User: The target is a zinc- or iron-chelating domain-containing protein from Bradyrhizobium.

Target sequence: MGTSDERQCGDCTLCCKVMAIEALAKPVGRWCTHCKPGRGCAIYAGRPAECEAFTCLWLADGLLDQRWKPSRSKLVVTTSEDGVEIRCDPGSPNAWRREPYAAEIRAWAEEGERNDMTVVVIIGQRMILVTPEHEFDLGIIGPDERIVRELDGTKVVGATVVRATELDATSDVGGARSTG

Starting minibinder: QPYFFSEKLSKEENERLLREARAEAERLRKETGVSLATLTIFLMARNIRRALGGKPSFIYPRQ

A model of the two together, with the target as the first chain:
């Protein structure tokens, strides 16, 4: 079936470090105890559902070339309705700043601005919002927190962190501006 | 921070949206000079957003 394509997990194990695994109580940024780094998962056939469900962009249909294989780049890239997320190995926290990755991330930030999409670098729990003109280092972001951008036209001129419950109240707050 | 965001769409819908994103990216690369990969990534994100009703997380300003 496979023609030795590089689009299998094979010896790539970086997601076993950068992703939290709730079923195993594994925190973000630490190697899973079942992982033999660079060789594979010792329990692959019986992996937790979380690990089975995860798919990085490099695996998805060859959108990124071989330099982006996570074991090589130290970066795990995913997409969502919000844009691009780049999870950087905390043991190589500057990997995203080196070429050829830095140039591509700049290009993604430009395209994101044109499409009202975000590019976020994630190092453990630390998040950095990347725009063409700025990097907004937002510090540690918890699961109950959200990033709110300040815009001037299409340009992001600021970013803040709020609790998700504060944003849920905005369904009523929108009326406060209009009083109508 | 969730690492599962496409779960709101079926596997078949994700595959269809990705095919559409690639087809559009092929046309746009000639006009823009932006790489096929970059265009496909952002068109896929846009297609996901549209499929979910165009209401992204609070990363964007509310419309």
């Amino acid at each position: 079936m496979g023609t030795s394509d590089e689009r299998q997990c094979g010896d790539c194990t970086l997601c076993c470090k950068v992703m939290a695994i709730e079923a195993l109580a594994k925190p973000v940024g630490r190697w899973c105890t079942h992982c033999k780094p660079g060789r594979g998962c010792a329990i692959y056939a019986g992996r937790p559902a979380e690990c089975e469900a995860f798919t990085c962009l490099w695996l998805a249909d060859g959108l990124l070339d071989q330099r982006w294989k996570p074991s090589r780049s130290k970066l795990v890239v995913t997409t969502s309705e919000d844009g691009v997320e780049i999870r950087c190995d905390p043991g190589s926290p500057n990997a995203w700043r080196r070429e050829p990755y830095a140039a591509e991330i700049r290009a993604w930030a430009e395209e994101g601005e044109r499409n009202d999409m975000t590019v976020v670098v994630i190092i453990g729990q630390r998040m950095i919002l990347v725009t063409p003109e700025h990097e907004f280092d937002l510090g540690i972001i918890g699961p109950d927190e959200r990033i709110v951008r300040e815009l001037d036209g299409t340009k992001v001129v600021g970013a803040t962190v709020v609790r998700a419950t504060e944003l849920d109240a905005t369904s009523d707050v929108g009326g406060a501006r209009s009083t109508g | 921070q969730p690492y599962f965001f496409s779960e709101k769409l079926s596997k078949e819908e994700n595959e269809r949206l990705l095919r559409e994103a690639r087809a559009e990216a092929e046309r746009l690369r000639k006009e823009t000079g932006v790489s096929l990969a970059t265009l496909t990534i952002f068109l896929m994100a846009r297609n996901i957003r549209r499929a979910l009703g165009g209401k992204p997380s609070f990363i964007y300003p509310r419309q």

Advisor: All structures and binding effects here are computed predictions, not experimental measurements.

User: What do the binder edits Y3F and A45V do?

Advisor: They are predicted to be neutral, so the starting design remains the reference. In helix 2, V45 keeps alanine's contact with target M117 and adds T79, E81 and G83, while loop residue 3 stays peripheral. The binder moves, losing a hydrogen bond to target W108 and a salt bridge to D116, which may offset the extra packing.

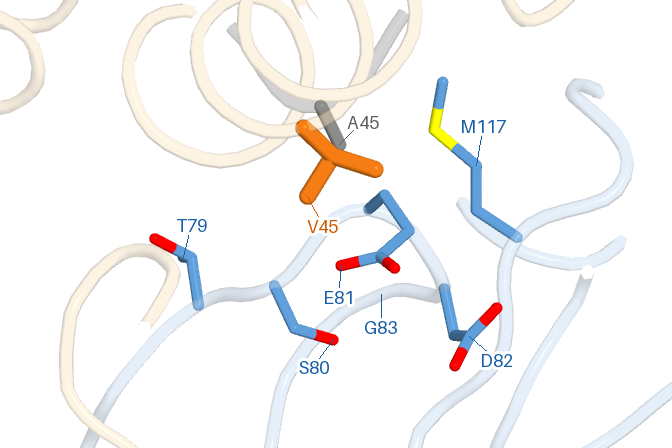
Binder edit A45V, old side chain gray and new orange, with target residues including T79, E81 and M117 in blue. In every panel, a dashed line is a polar contact in that particular model; the discussion ignores those that don't recur across predictions.

User: And Y3V with I59S?

Advisor: Predicted affinity holds steady, and neither edit is kept. V3, like the tyrosine, only grazes the target around F54. S59 meets target R146 where isoleucine had no lasting partner, but without evident benefit.

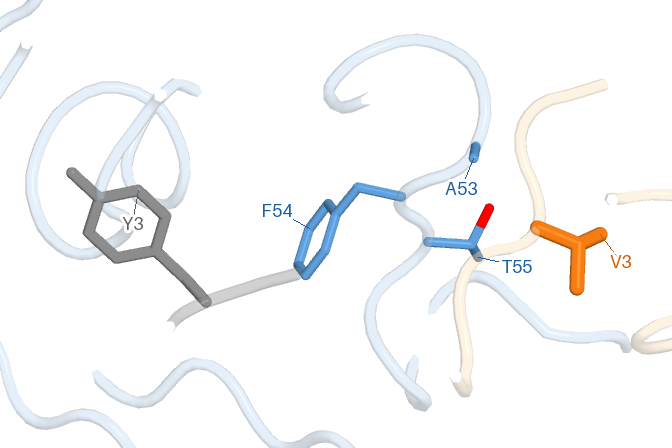
Y3V beside target A53, F54 and T55, with the old binder overlaid on the new pose.

User: What about V34Y and I48N?

Advisor: This mutant is far less likely to bind, by the model, and is dropped. In the reference, I48 rests against target S80 and E81, and V34 skims E111 and R114. The mutant cannot be placed reliably, so its contacts cannot show whether added bulk at 34 or polarity at 48 is responsible.

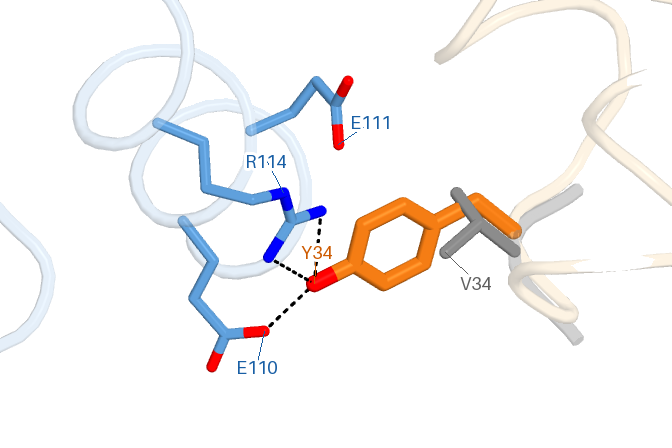
V34Y with target E110, E111 and R114.

User: How do L39F and I59L fare?

Advisor: Predicted affinity falls, so the reference stands. Either side chain at 39 only brushes target E111. In an altered pose, the previously unengaged position 59 meets target D82, T118 and I147, forming a backbone hydrogen bond with I147. These added contacts do not explain the loss.

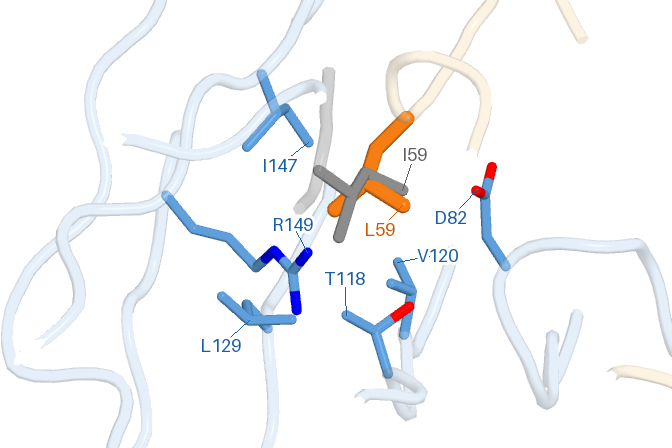
I59L near target D82, T118 and I147, with the old binder overlaid on the new pose.

User: What happens with E15M and M44Y?

Advisor: They bring a predicted gain, and this mutant becomes the reference. Neither original residue engages the target consistently. Now M15, in helix 1, lies against target A60, and Y44, in helix 2, covers L57 and T79. The binder also resettles, bringing its L18 to target A60 and its I48 to target T79. Burying more nonpolar surface plausibly helps, though neither edit can be credited alone.

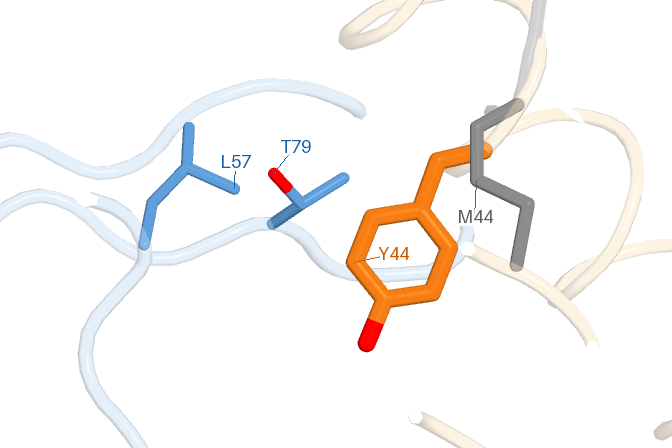
M44Y with target L57 and T79.

User: On that reference, what do Y3V and R22M do?

Advisor: Predicted affinity is about the same, and the reference stays. Residue 3 moves from target P143 to E22. In helix 1, M22 gives up arginine's salt bridge and hydrogen bond to target D61, and the helix loses its packing against A60 and D61. These contacts therefore seem dispensable, or compensated in the new pose.

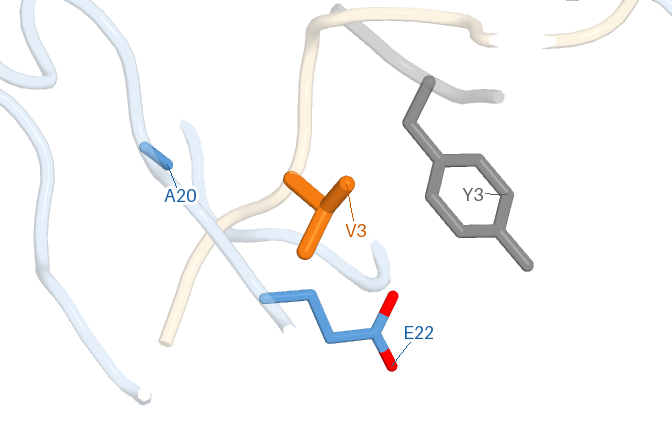
Y3V near target A20 and E22, with the old binder overlaid on the new pose.

User: And K11L with F42L?

Advisor: The pair is predicted to be neutral and is not kept. In helix 2, L42 retains target E111, G112 and M117 but loses the ring's contacts with V84 and W108. In helix 1, L11 sits against target A53 and T55, which lysine hardly reached. Packing gained in one place may balance packing lost in another.

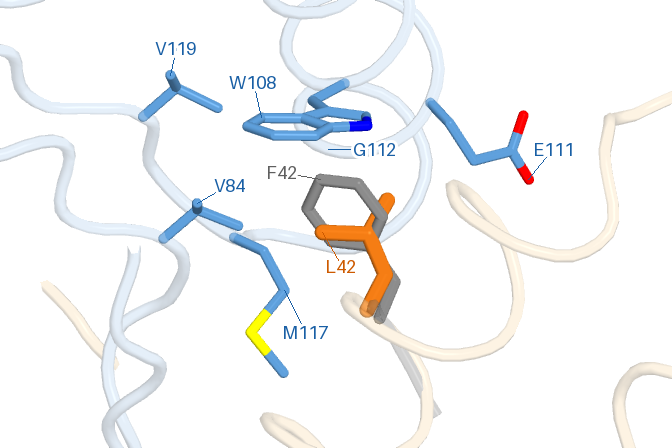
F42L among target V84, W108, E111 and M117.

User: What about F42E and I48Y?

Advisor: They cause a large predicted loss and are discarded. E42 loses target V84, G112 and M117 while remaining beside W108 and E111. Y48 keeps target S80 and E81 but loses T79. A carboxylate in a largely nonpolar site, next to another glutamate, is probably costly, which fits the tolerance of leucine there. The bulkier Y48 may also contribute.

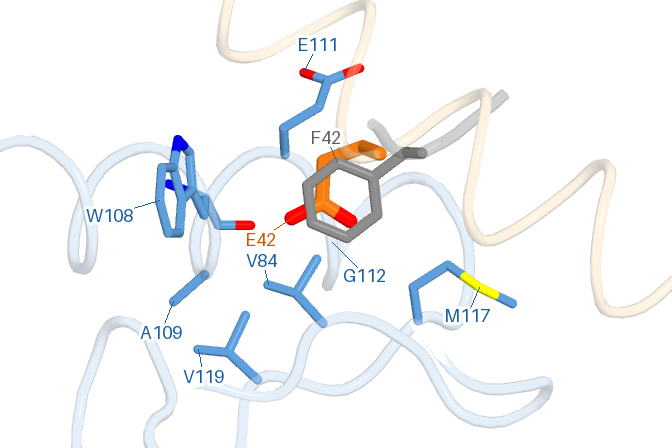
F42E among target V84, W108, E111 and M117.

User: How do Y3N and S57Y compare with the reference?

Advisor: The model finds no real change, so neither carries forward. N3 leaves target P143 for glancing contact with M19 and A20. Loop residue 57 trades a hydrogen bond to the backbone of target N115 for packing against M117, perhaps an even exchange.

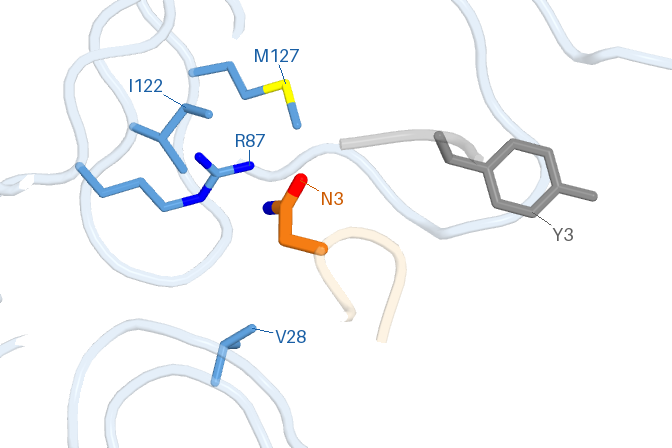
Y3N with target V28, R87, I122 and M127, with the old binder overlaid on the new pose.

User: What do Y3D and N14Q do?

Advisor: Predicted affinity rises, making this the new reference. The edited residues explain little: D3 loses target P143 without finding a stable partner, and Q14 in helix 1 just reaches A53. The benefit may come from the binder's repositioning. Its Y60 now pairs backbones with target I147, and its K11 hydrogen-bonds to the backbone of target E52, although its K8 loses a salt bridge to target E81.

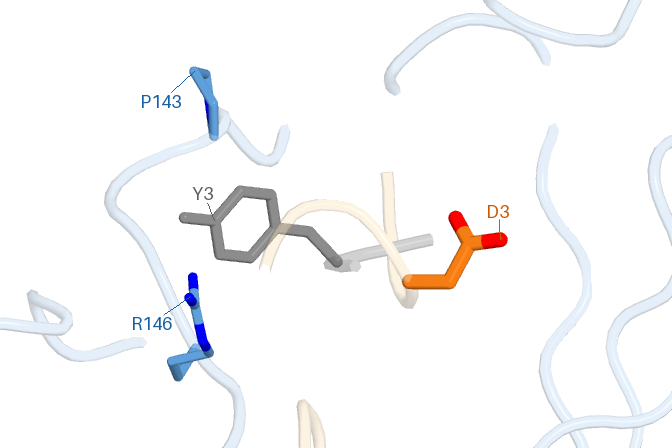
Y3D with target P143 and R146.

User: And Y44L with A45L?

Advisor: Predicted affinity decreases sharply, and the mutant is dropped. L44 scarcely reaches target T79, where tyrosine sat firmly. L45 adds target T79 and G83 to alanine's M117 contact, but binder I48 and R49 lose packing along target T79 to E81. Leucine at 45 may wedge the helix away more than the tolerated valine does, though losing the ring at 44 could matter as much.

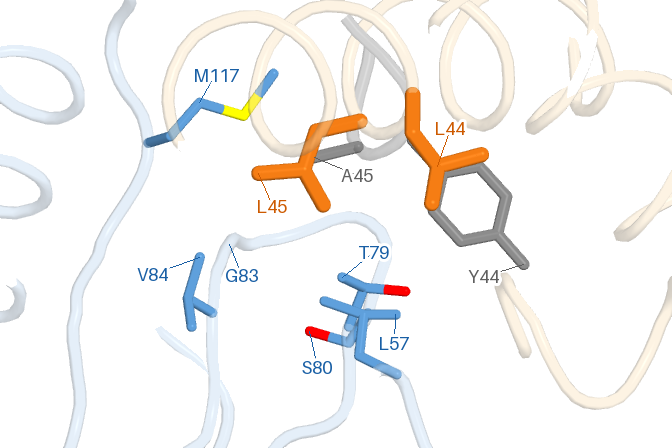
Y44L and A45L near target L57, T79, G83 and M117.

User: What comes of R46I and S57F?

Advisor: They are predicted to be deleterious, so the reference holds. In this reference, S57 hydrogen-bonds with target E81, D82 and R146. F57 abandons these and joins I46 of helix 2 against target M117, which arginine only skimmed. The backbone pairing with target I147 disappears, and binder K11 approaches the like-charged target R47. Tyrosine at 57 was tolerated before serine had this polar network, suggesting that its loss matters here.

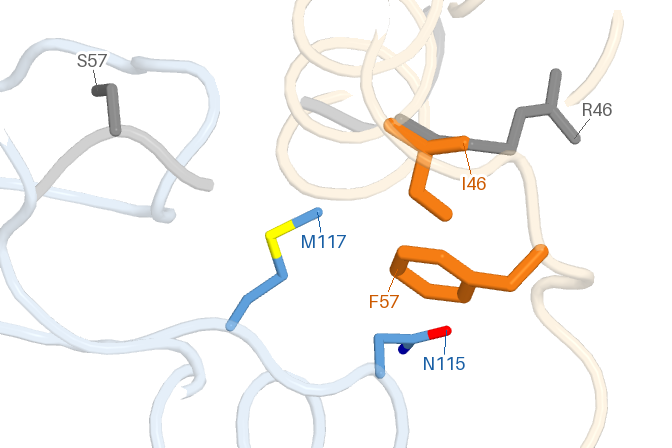
R46I and S57F near target N115 and M117, with the old binder overlaid on the new pose.

User: What about L18V and R22H?

Advisor: This mutant is more likely to bind, by the model, and takes over as the reference. Both shorter side chains draw back from the target: V18 gives up A60 and D61, and H22 loses arginine's bonds to D61. Elsewhere, binder F4 meets target I141, K8 regains its salt bridge to target E81, and the I59 backbone bonds to target D82. Loosening helix 1 may let other regions seat better.

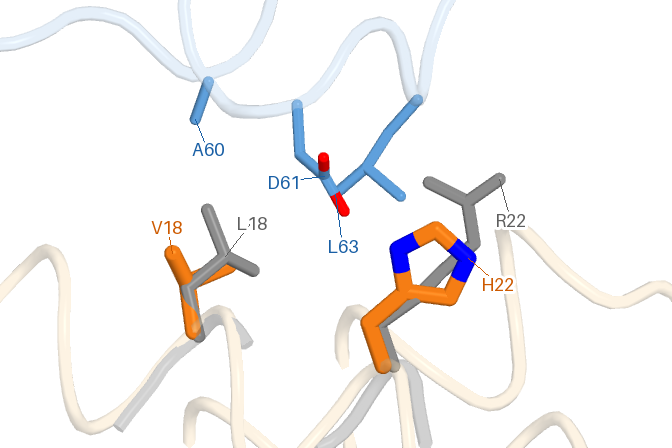
L18V and R22H with target A60, D61 and L63.

User: How do L39F and P61I fare?

Advisor: The result is a predicted loss, and both are set aside. F39, like leucine, hardly engages target E111. In the binder's strand, I61 contacts target R149 and L151 more closely than proline does, but neighboring R62 loses its backbone bond to target L151. Weaker strand pairing could be the cause, although L39F also appears in an earlier predicted loss.

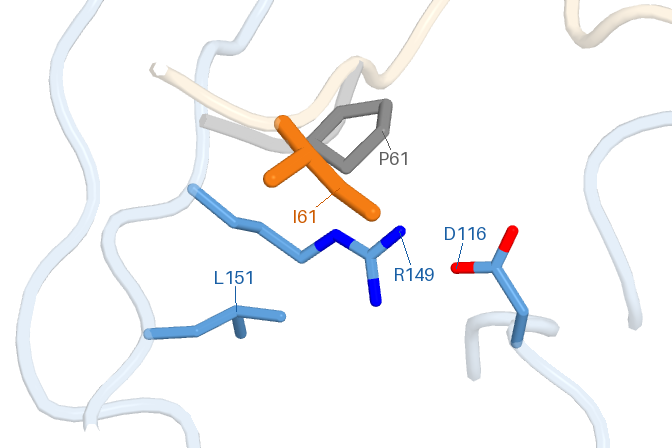
P61I beside target D116, R149 and L151.

User: And V34D with Y44E?

Advisor: Predicted affinity falls, leaving the reference unchanged. D34 loses valine's contact with target E111, possibly through charge repulsion. E44 still touches target T79 and adds a hydrogen bond to it, but burying a charge there may cost more than the bond returns. The two effects cannot be separated.

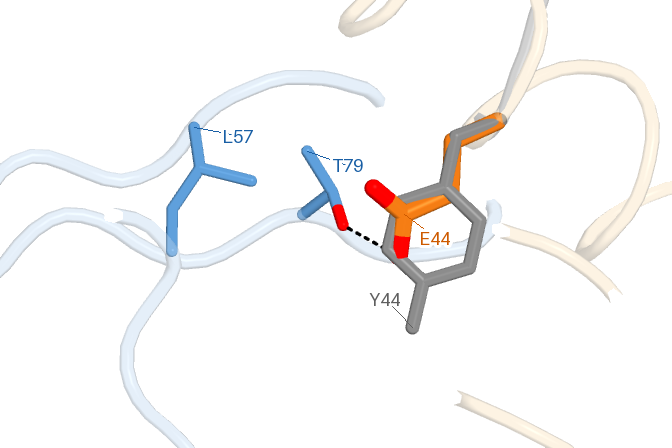
Y44E with target L57 and T79.

User: What do I59Y and R62F do?

Advisor: They are predicted to be strongly deleterious and are not kept. In the reference, I59 nestles against target T118, I147 and R149, while R62 pairs backbones with R149 and L151 and forms a salt bridge with E150. In the mutant, Y59 merely brushes target G174 and G175, and F62 has no lasting partner. Contacts from binder F4 and R49 also go. One or both rings apparently disrupt the strand's fit.

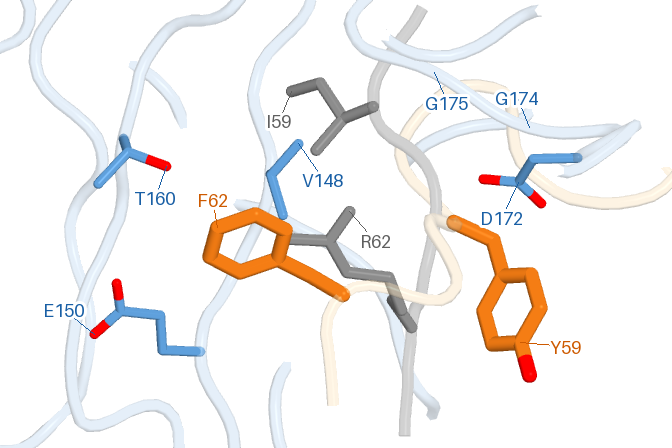
I59Y and R62F with target V148, E150, G174 and G175, with the old binder overlaid on the new pose.

User: Which design is best overall?

Advisor: The reference carrying Y3D, N14Q, E15M, L18V, R22H and M44Y, which shows a large predicted gain over the start and a confidently modelled interface.

Final sequence: QPDFFSEKLSKEEQMRLVREAHAEAERLRKETGVSLATLTIFLYARNIRRALGGKPSFIYPRQ

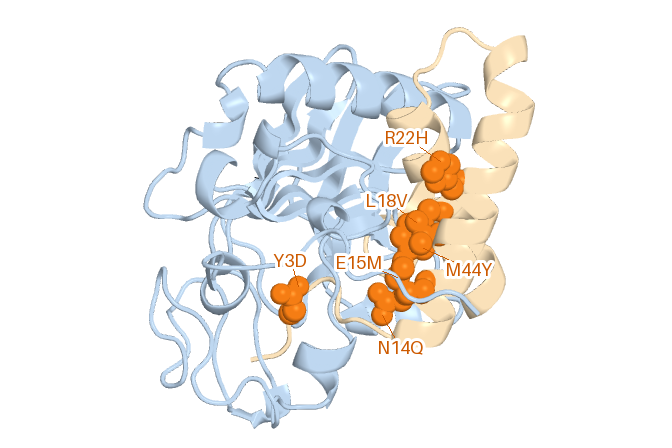
The final complex, target pale blue and binder pale orange, with side chains that differ from the start as orange spheres.

User: What does this target want from a binder?

Advisor: The predictions favor a largely nonpolar face on helix 2: I41 against target L57 and W108, phenylalanine or leucine at 42 near target M117, tyrosine at 44 over target T79, a small residue at 45, and I48 along target T79 to E81. Around it, binder D3, K8 and R49 form salt bridges with target R87, E81 and D116, respectively, and the binder's aromatic F4, F5 and F58 gather around target M127.

They also favor a small hydrogen-bonding residue at 57, facing target E81 and D82, and backbone pairing of binder residues 58 to 62 with target I147 to L151, keeping I59, P61 and R62. Contact with target D61 appears optional.

Since the edits come in pairs, individual liabilities are inferred. The predictions argue against acids at 34, 42 and 44, leucines at 44 and 45 together, asparagine or tyrosine at 48, and new aromatic rings that disturb the paired strand.